Nanobody variants against the phosphocarrier protein HPr

Target, HPr from Alphaproteobacteria: MSENATGSATILDPTGLHARPAVKLARLAKTFDCSVEVAASPEGAWINAKSTNSLMKMKARNGAAIFIRARGAGADSAVCELVALISSNFGDD

Starting nanobody (VHH): QVQLVETGGGLVQPGGSLRLSCTASGFTSTPPYMRWVRQAPGKGLEWLSGITSYLGDTTYADSVKGRFTISRDNAKNTLYLQMNSLQPDDTAVYFCAAITAIVNRRTRHYSATEYWGQGTQVTVSS

The two are predicted to dock like this:
Amino acid sequence: MSENATGSATILDPTGLHARPAVKLARLAKTFDCSVEVAASPEGAWINAKSTNSLMKMKARNGAAIFIRARGAGADSAVCELVALISSNFGDD
Amino acid sequence: QVQLVETGGGLVQPGGSLRLSCTASGFTSTPPYMRWVRQAPGKGLEWLSGITSYLGDTTYADSVKGRFTISRDNAKNTLYLQMNSLQPDDTAVYFCAAITAIVNRRTRHYSATEYWGQGTQVTVSS
Repeated sequence: MSENATGSATILDPTGLHARPAVKLARLAKTFDCSVEVAASPEGAWINAKSTNSLMKMKARNGAAIFIRARGAGADSAVCELVALISSNFGDD
Repeated sequence: QVQLVETGGGLVQPGGSLRLSCTASGFTSTPPYMRWVRQAPGKGLEWLSGITSYLGDTTYADSVKGRFTISRDNAKNTLYLQMNSLQPDDTAVYFCAAITAIVNRRTRHYSATEYWGQGTQVTVSS
């Protein structure tokens, strides 16, 4: 069975996906061995969620949807936890 | 059925301590994020503290940092809030909440959902 998963969540931080939330997102993504990518739209462009710099370049703002996909062992867990992290305003909510 | 139940509220004098508990049941796995939120009389909801399942990272609102401690016992499916140095303006109903992702089986897409307890009253008064 394929180890593919997708998810989505809304950016709640008033400043958007700035350095602090980007660091938290990348740190969680790095705990999973699978590939983890995010995008500002369902069609991409897909970027490496384990890269804080790439995440900041998205310039995702307050209210923006973030799309998540993961592939490999643990993909469901990775997407589940990333969706919850973003939706909890990166633990600051 | 998913349920969060808070206990441990009550009346305490200023400077006192209380420990709140929130027992979680019906979840298929430990929620990735749990938190404490309070509502003082006539006021809106105020987020206090959160804890994640990955590495157990904790965060606190400035209003409670240093006085309140969040912790979780996964074996008991219980979230705790240790509250020290309580003052009258800590009087509120305290809620436990959990954020997890659920999957749409047809699309295999995960999205967030949030569960709340019924709350427990904490009153700090002489």

The site centred on the target helix running from about Ala75 to Ser88, flanked by the N-terminal strand around Thr6 to Ser8, a second helix carrying Leu28, and the C-terminal tail ending in Asp93. Residues are numbered sequentially along each chain, so nanobody positions do not follow an antibody scheme.

In the starting design, the binder's CDR3 lay against the central helix through Ile99, Ala101 and Tyr110, and against the strand through His109 and Tyr110. Pro32 and Tyr33 of CDR1 met the same helix, while Arg35 of CDR1 and framework Trp47 reached the target's Asp93. In CDR2, Tyr54 rested on the target's Leu28 and Thr59 on its Gly91. All structures and binding effects described here were predicted by a model, not measured in experiments.

The first variant, His109Gly, left predicted binding essentially unchanged, and the starting design was kept. The CDR3 histidine had lain along the target's Thr6, Gly7 and Ser8, hydrogen-bonding to Thr6 and Ser8, whereas glycine only grazed Thr6 and Gly7. For all its contacts, the histidine side chain apparently contributed little on balance.

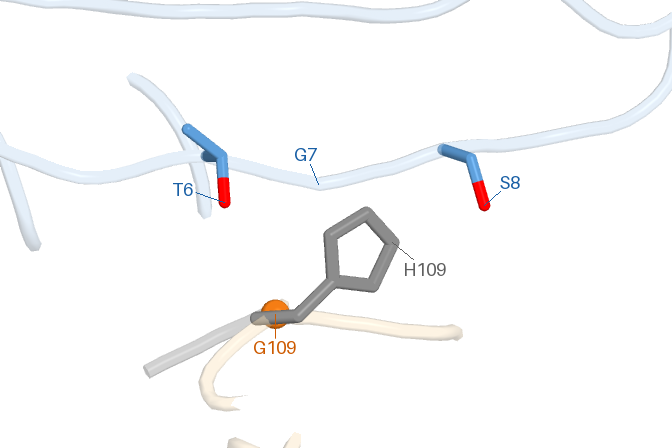
His109Gly beside target Thr6, Gly7 and Ser8, with the old side chain in gray, the new residue in orange and the target's residues in blue. Only one of the repeated predictions is pictured each time, with dashes for its possible hydrogen bonds; the text goes by what most predictions agree on, which may be fewer bonds.

With Ala112Leu, also in CDR3, predicted affinity decreased sharply. The alanine had been only in light contact with the target's Val83 and Ser87, and with leucine the model could not place the binder reliably. A light contact need not mean spare room, and the larger, branched side chain may have crowded the helix or its own loop.

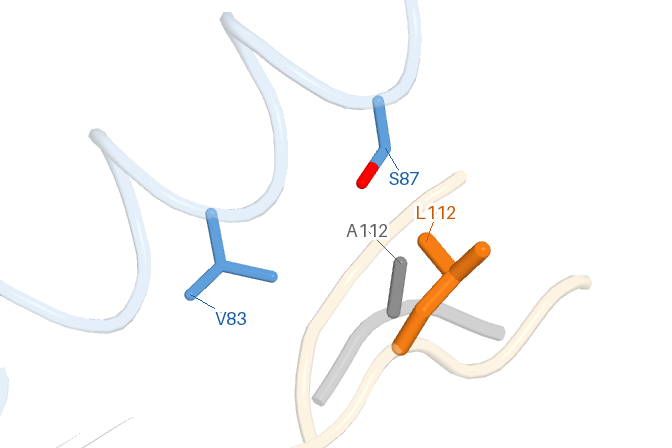
Ala112Leu, shown with target Val83 and Ser87.

Ser53Asp in CDR2 and Tyr110Asn in CDR3 together ranked far lower than the start. Ser53 had just brushed the target's Glu81. Tyr110 had paired its backbone with the target's Thr6 and Ser8, hydrogen-bonded to Asp76 and packed against Asp76, Val79 and Cys80. The variant had no dependable binding mode. Repulsion between the new aspartate and Glu81 was one plausible cause and loss of the ring another, but this variant could not separate them.

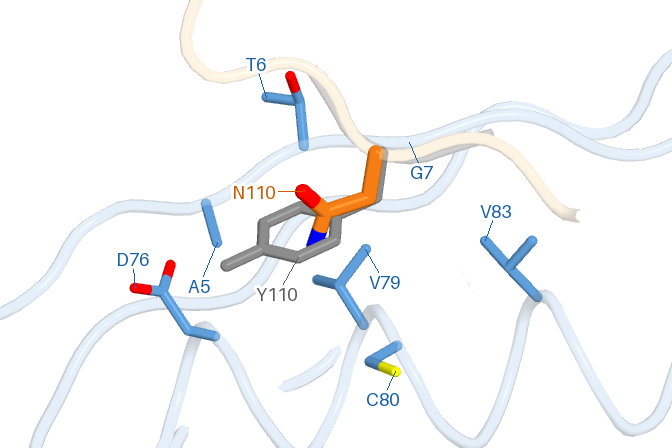
Tyr110Asn among target residues including Thr6, Asp76, Val79 and Cys80.

Arg35Tyr in CDR1 ranked about level with the start and was not carried forward. The arginine had formed a salt bridge with the target's Asp93, and tyrosine made no lasting contact in its place. In this background, the charge pair seemed dispensable.

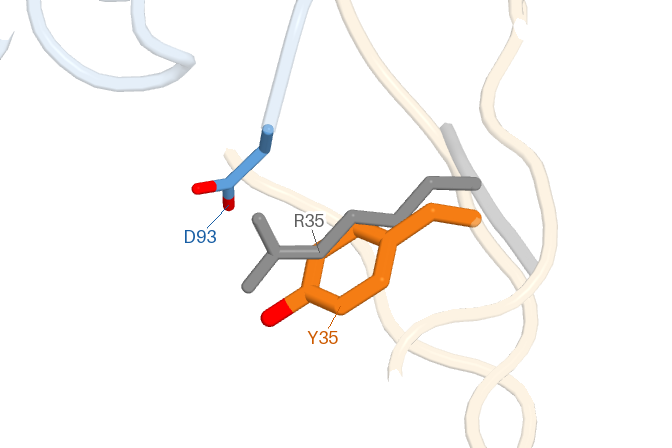
Arg35Tyr next to target Asp93.

The CDR3 double mutation Ala101Pro and Arg108Pro made the nanobody much less likely to bind, by the model. Ala101 had sat against the target's Cys80 and Val83, and Arg108 had skimmed its Asn4, Ala5 and Thr6. No convincing complex emerged for the variant. Proline restricts the backbone and removes an amide hydrogen, so either mutation could have distorted the loop.

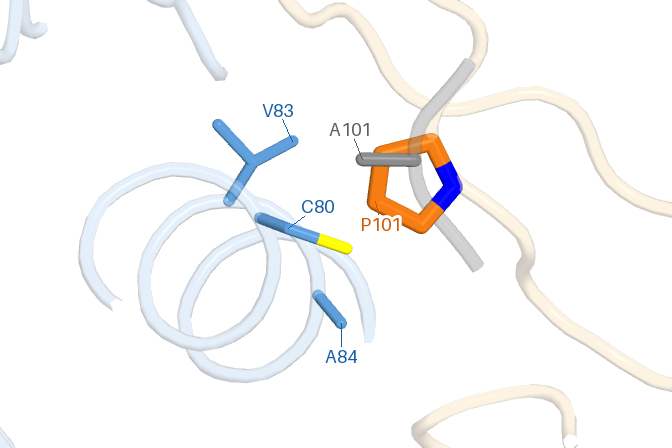
Ala101Pro with target Cys80, Val83 and Ala84.

When His109Asp was combined with Tyr110Asn, predicted binding was greatly reduced. These neighbours had held the target's strand from Thr6 to Ser8, with the tyrosine also reaching the central helix, and the model found no reliable placement once both were replaced. Losing the ring while adding a negative charge near an acidic target may have been too much, although the share of each mutation was unclear.

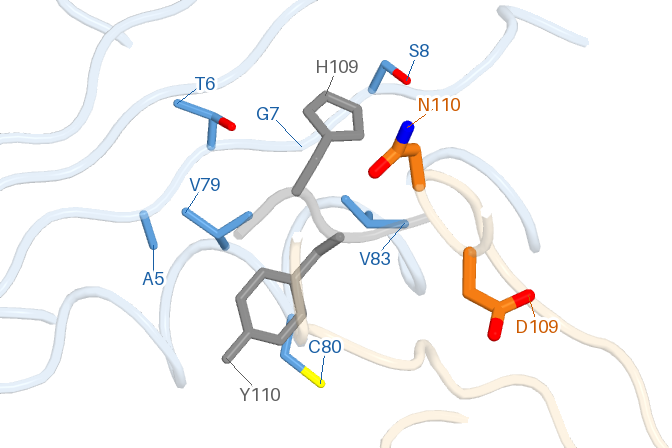
His109Asp and Tyr110Asn laid onto the earlier design's pose, with target Ala5 to Ser8, Val79, Cys80 and Val83.

Tyr110Asn on its own ranked lower than the start. Asparagine kept the backbone pairing with the target's Thr6 and Ser8, added a hydrogen bond to the Thr6 backbone and still touched Val79. It gave up the contacts with Asp76 and Cys80, however, and the binder's His109 no longer packed against Thr6. The tyrosine's value therefore seemed to lie in its reach across the helix. Both double mutants containing Tyr110Asn had fallen further, suggesting that Ser53Asp and His109Asp each added a cost in that setting.

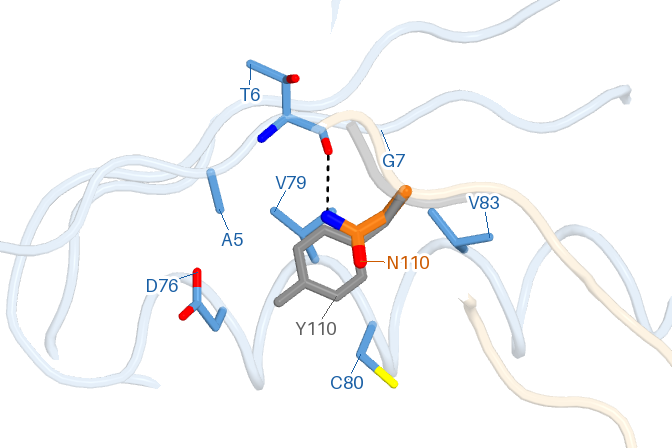
Tyr110Asn with target Ala5 to Gly7, Asp76, Val79, Cys80 and Val83.

Arg35Leu made no appreciable difference to predicted affinity, so the start remained the best design so far. Like tyrosine, leucine lost the salt bridge to the target's Asp93 and found no steady partner. Elsewhere, the binder's Tyr54 picked up a contact with the target's Thr31.

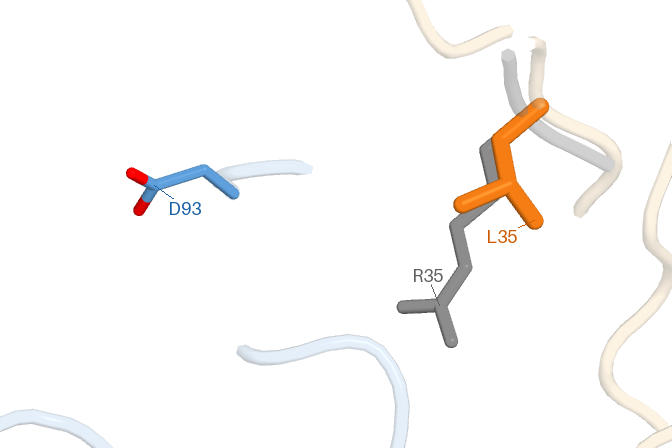
Arg35Leu, shown with target Asp93.

Leu55Phe in CDR2 improved predicted binding, and this variant became the best design so far. Leucine had made no consistent contact, whereas phenylalanine lay against Arg27, Leu28 and Thr31 on the target's second helix. The broad, flat ring probably covered the nonpolar parts of these side chains, which the shorter leucine had not reached.

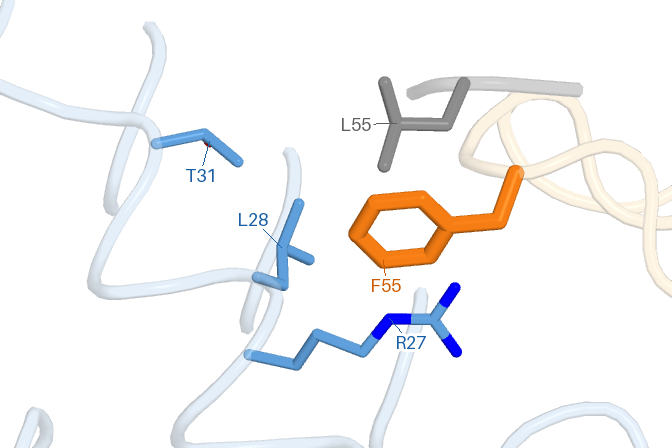
Leu55Phe beside target Arg27, Leu28 and Thr31.

Added to the Phe55 design, Ile99Tyr and Tyr110Leu caused a large decrease in predicted affinity. Ile99 had fitted against the target's Ala84, Ser87 and Ser88, and Tyr110 against its Asp76, Val79 and Cys80, so CDR3 was altered at both ends of the central helix. The binder's position became uncertain. Tyrosine may have been too bulky at 99, or leucine a poor substitute for the ring at 110, or both.

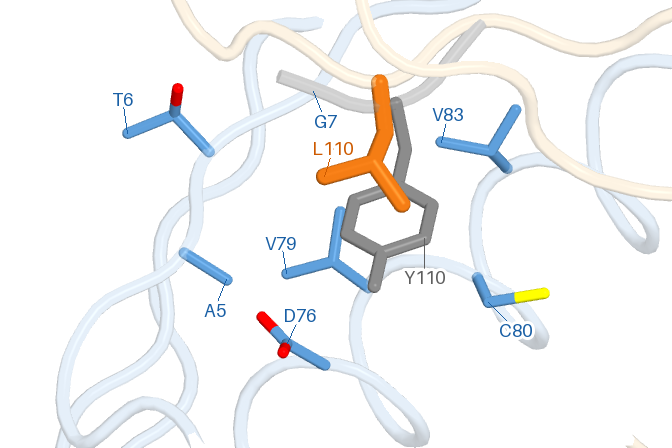
Tyr110Leu among target residues including Thr6, Asp76, Val79 and Cys80.

Phe55Gln ranked far below the best design so far. Glutamine stayed in touch with the target's Arg27 but lost Leu28 and Thr31. A flexible, polar amide presumably could not cover this partly nonpolar patch, and of the three residues tried at 55, only the aromatic one spanned it.

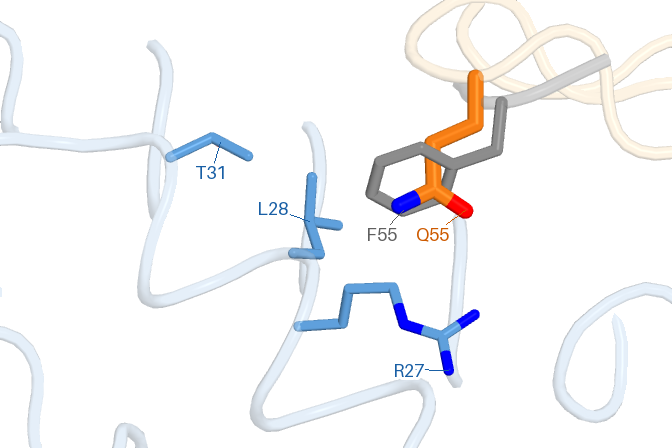
Phe55Gln with target Arg27, Leu28 and Thr31.

With Tyr54Arg in CDR2, predicted affinity increased, and the mutation was carried forward alongside Phe55. Tyrosine had leaned on the target's Leu28 and Leu85. Arginine instead lay against Thr31 and Phe32 and formed a salt bridge with Glu81. Its long aliphatic stem and charged tip appeared to suit a spot where nonpolar surface bordered an acidic side chain.

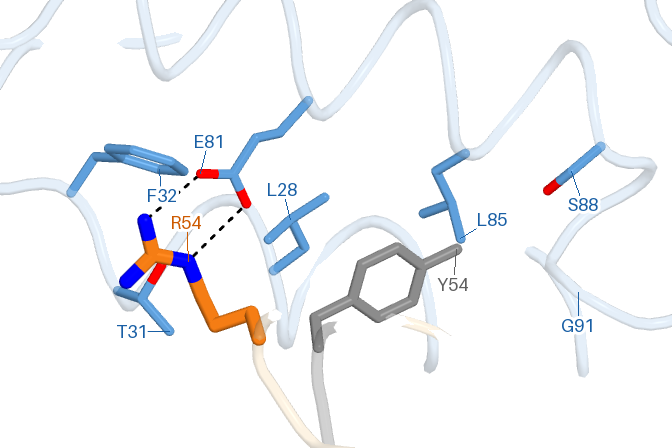
Tyr54Arg among target residues including Leu28, Thr31, Phe32, Glu81 and Leu85.

Arg54Gln strongly reduced predicted binding relative to that design. Glutamine contacted only the target's Leu28, giving up Thr31, Phe32 and the salt bridge with Glu81. It offered neither the charge of arginine nor the broad surface of tyrosine, which may account for the size of the drop.

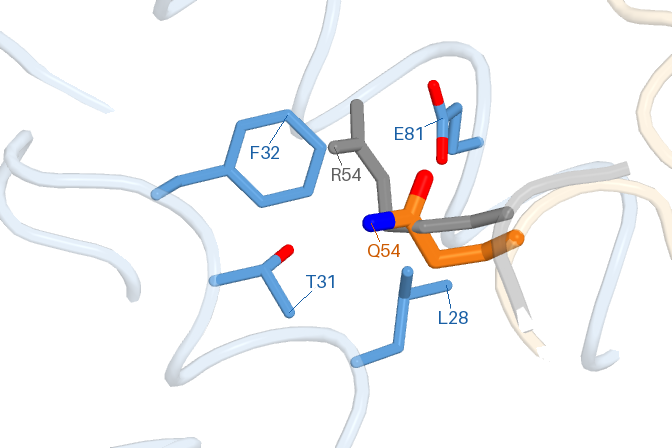
Arg54Gln beside target Leu28, Thr31, Phe32 and Glu81.

Arg35Tyr, now made in the design carrying Arg54 and Phe55, ranked far lower than its parent. As before, the salt bridge with the target's Asp93 disappeared and tyrosine made no stable contact. The same mutation had been neutral in the starting design, and the contacts did not explain the difference. Tolerance in one background was thus no guarantee of tolerance in another.

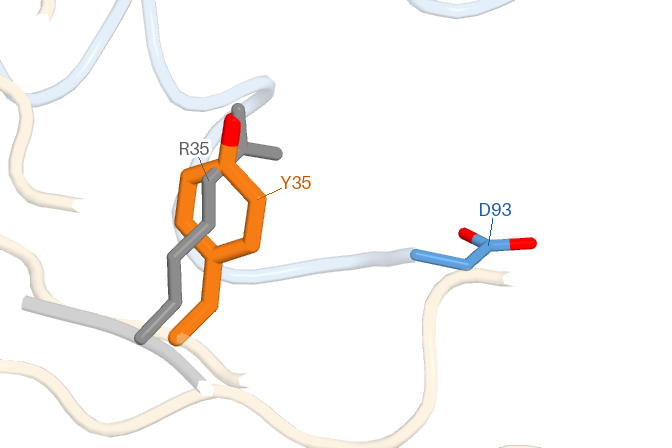
Arg35Tyr, shown with target Asp93.

The CDR3 pair Ile99Leu and Ser111Thr was more likely to bind, by the model, and both mutations joined the best design so far. Leu99 kept the contacts with the target's Ser87 and Ser88 but not Ala84, while Thr111, like serine, only brushed the target's Ser8 and Val83. The binder's Tyr110 also lost a contact with the target's Ala5. Nothing in these contacts accounted for the gain, and neither mutation could be credited alone.

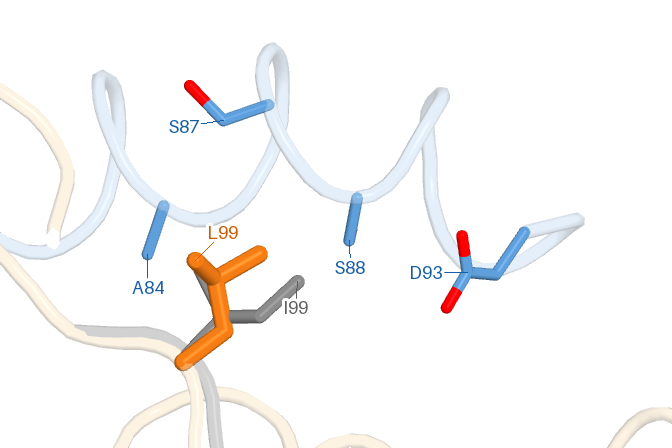
Ile99Leu with target Ala84, Ser87, Ser88 and Asp93.

Arg54His together with His109Tyr reduced predicted binding, and neither was kept. His54 packed against the target's Leu28 and Thr31 and hydrogen-bonded to Thr31 and Glu81, but the salt bridge was gone. Tyr109 still lay along the target's strand and bonded to Ser8, though no longer to Thr6, and the binder's Tyr110 regained its contact with Ala5. Since position 109 had earlier tolerated glycine, the lost charge at 54 was a reasonable suspect, although these mutations were not tested separately.

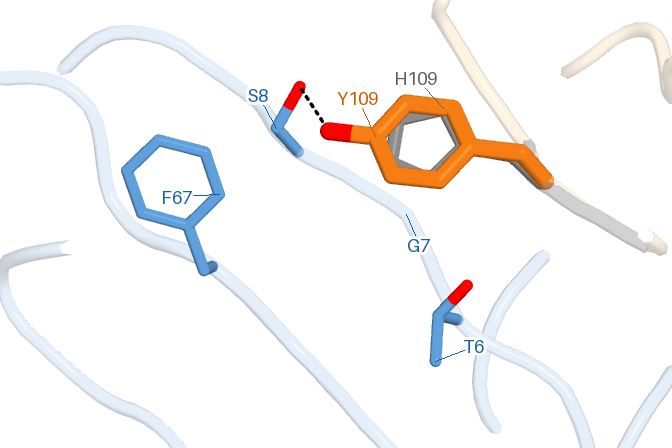
His109Tyr beside target Thr6, Gly7, Ser8 and Phe67.

The best design overall carried Tyr54Arg, Leu55Phe, Ile99Leu and Ser111Thr. It ranked far higher than the start, and its interface was predicted with confidence. That complex also showed salt bridges from the binder's Asp57 to the target's Arg27 and from the binder's Arg108 to the target's Asp76.

Final nanobody: QVQLVETGGGLVQPGGSLRLSCTASGFTSTPPYMRWVRQAPGKGLEWLSGITSRFGDTTYADSVKGRFTISRDNAKNTLYLQMNSLQPDDTAVYFCAALTAIVNRRTRHYTATEYWGQGTQVTVSS

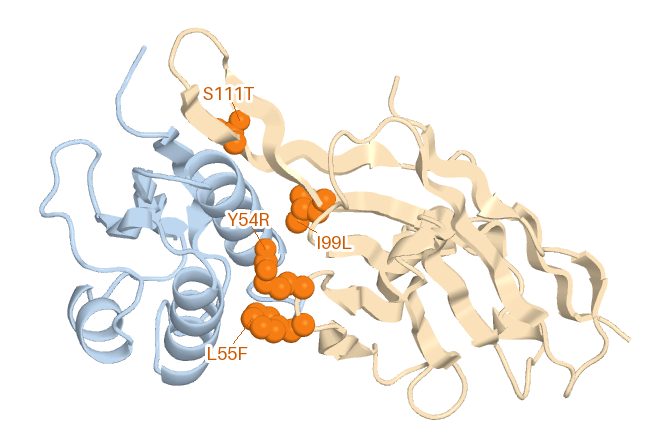
The whole final complex, with the target in pale blue, the binder in pale orange and the side chains that differ from the start as orange spheres.

Overall, the predictions favored a binder whose CDR3 paired with the target's N-terminal strand while covering the central helix. Tyr110 did both, and asparagine there kept the pairing but still ranked lower. Further along the helix, the best design used a small alanine at 101 and a medium aliphatic residue at 99, with Leu99 and Thr111 favored as a pair. In CDR2, the model preferred an aromatic ring at 55 over the target's Arg27, Leu28 and Thr31, and a long, positively charged side chain at 54 to meet its Glu81. Keeping Arg35 opposite the target's Asp93 was favored once those CDR2 residues were present, whereas the side chain at 109 was dispensable, at least in the starting design.

The predictions argued against glutamine at 54 or 55, leucine in place of the small Ala112, and loss of the ring at 110. Prolines at 101 and 108, aspartate at 53 or 109, tyrosine at 99 or 109 and histidine at 54 appeared only in lower-ranked double mutants, so the case against each of them individually was less certain.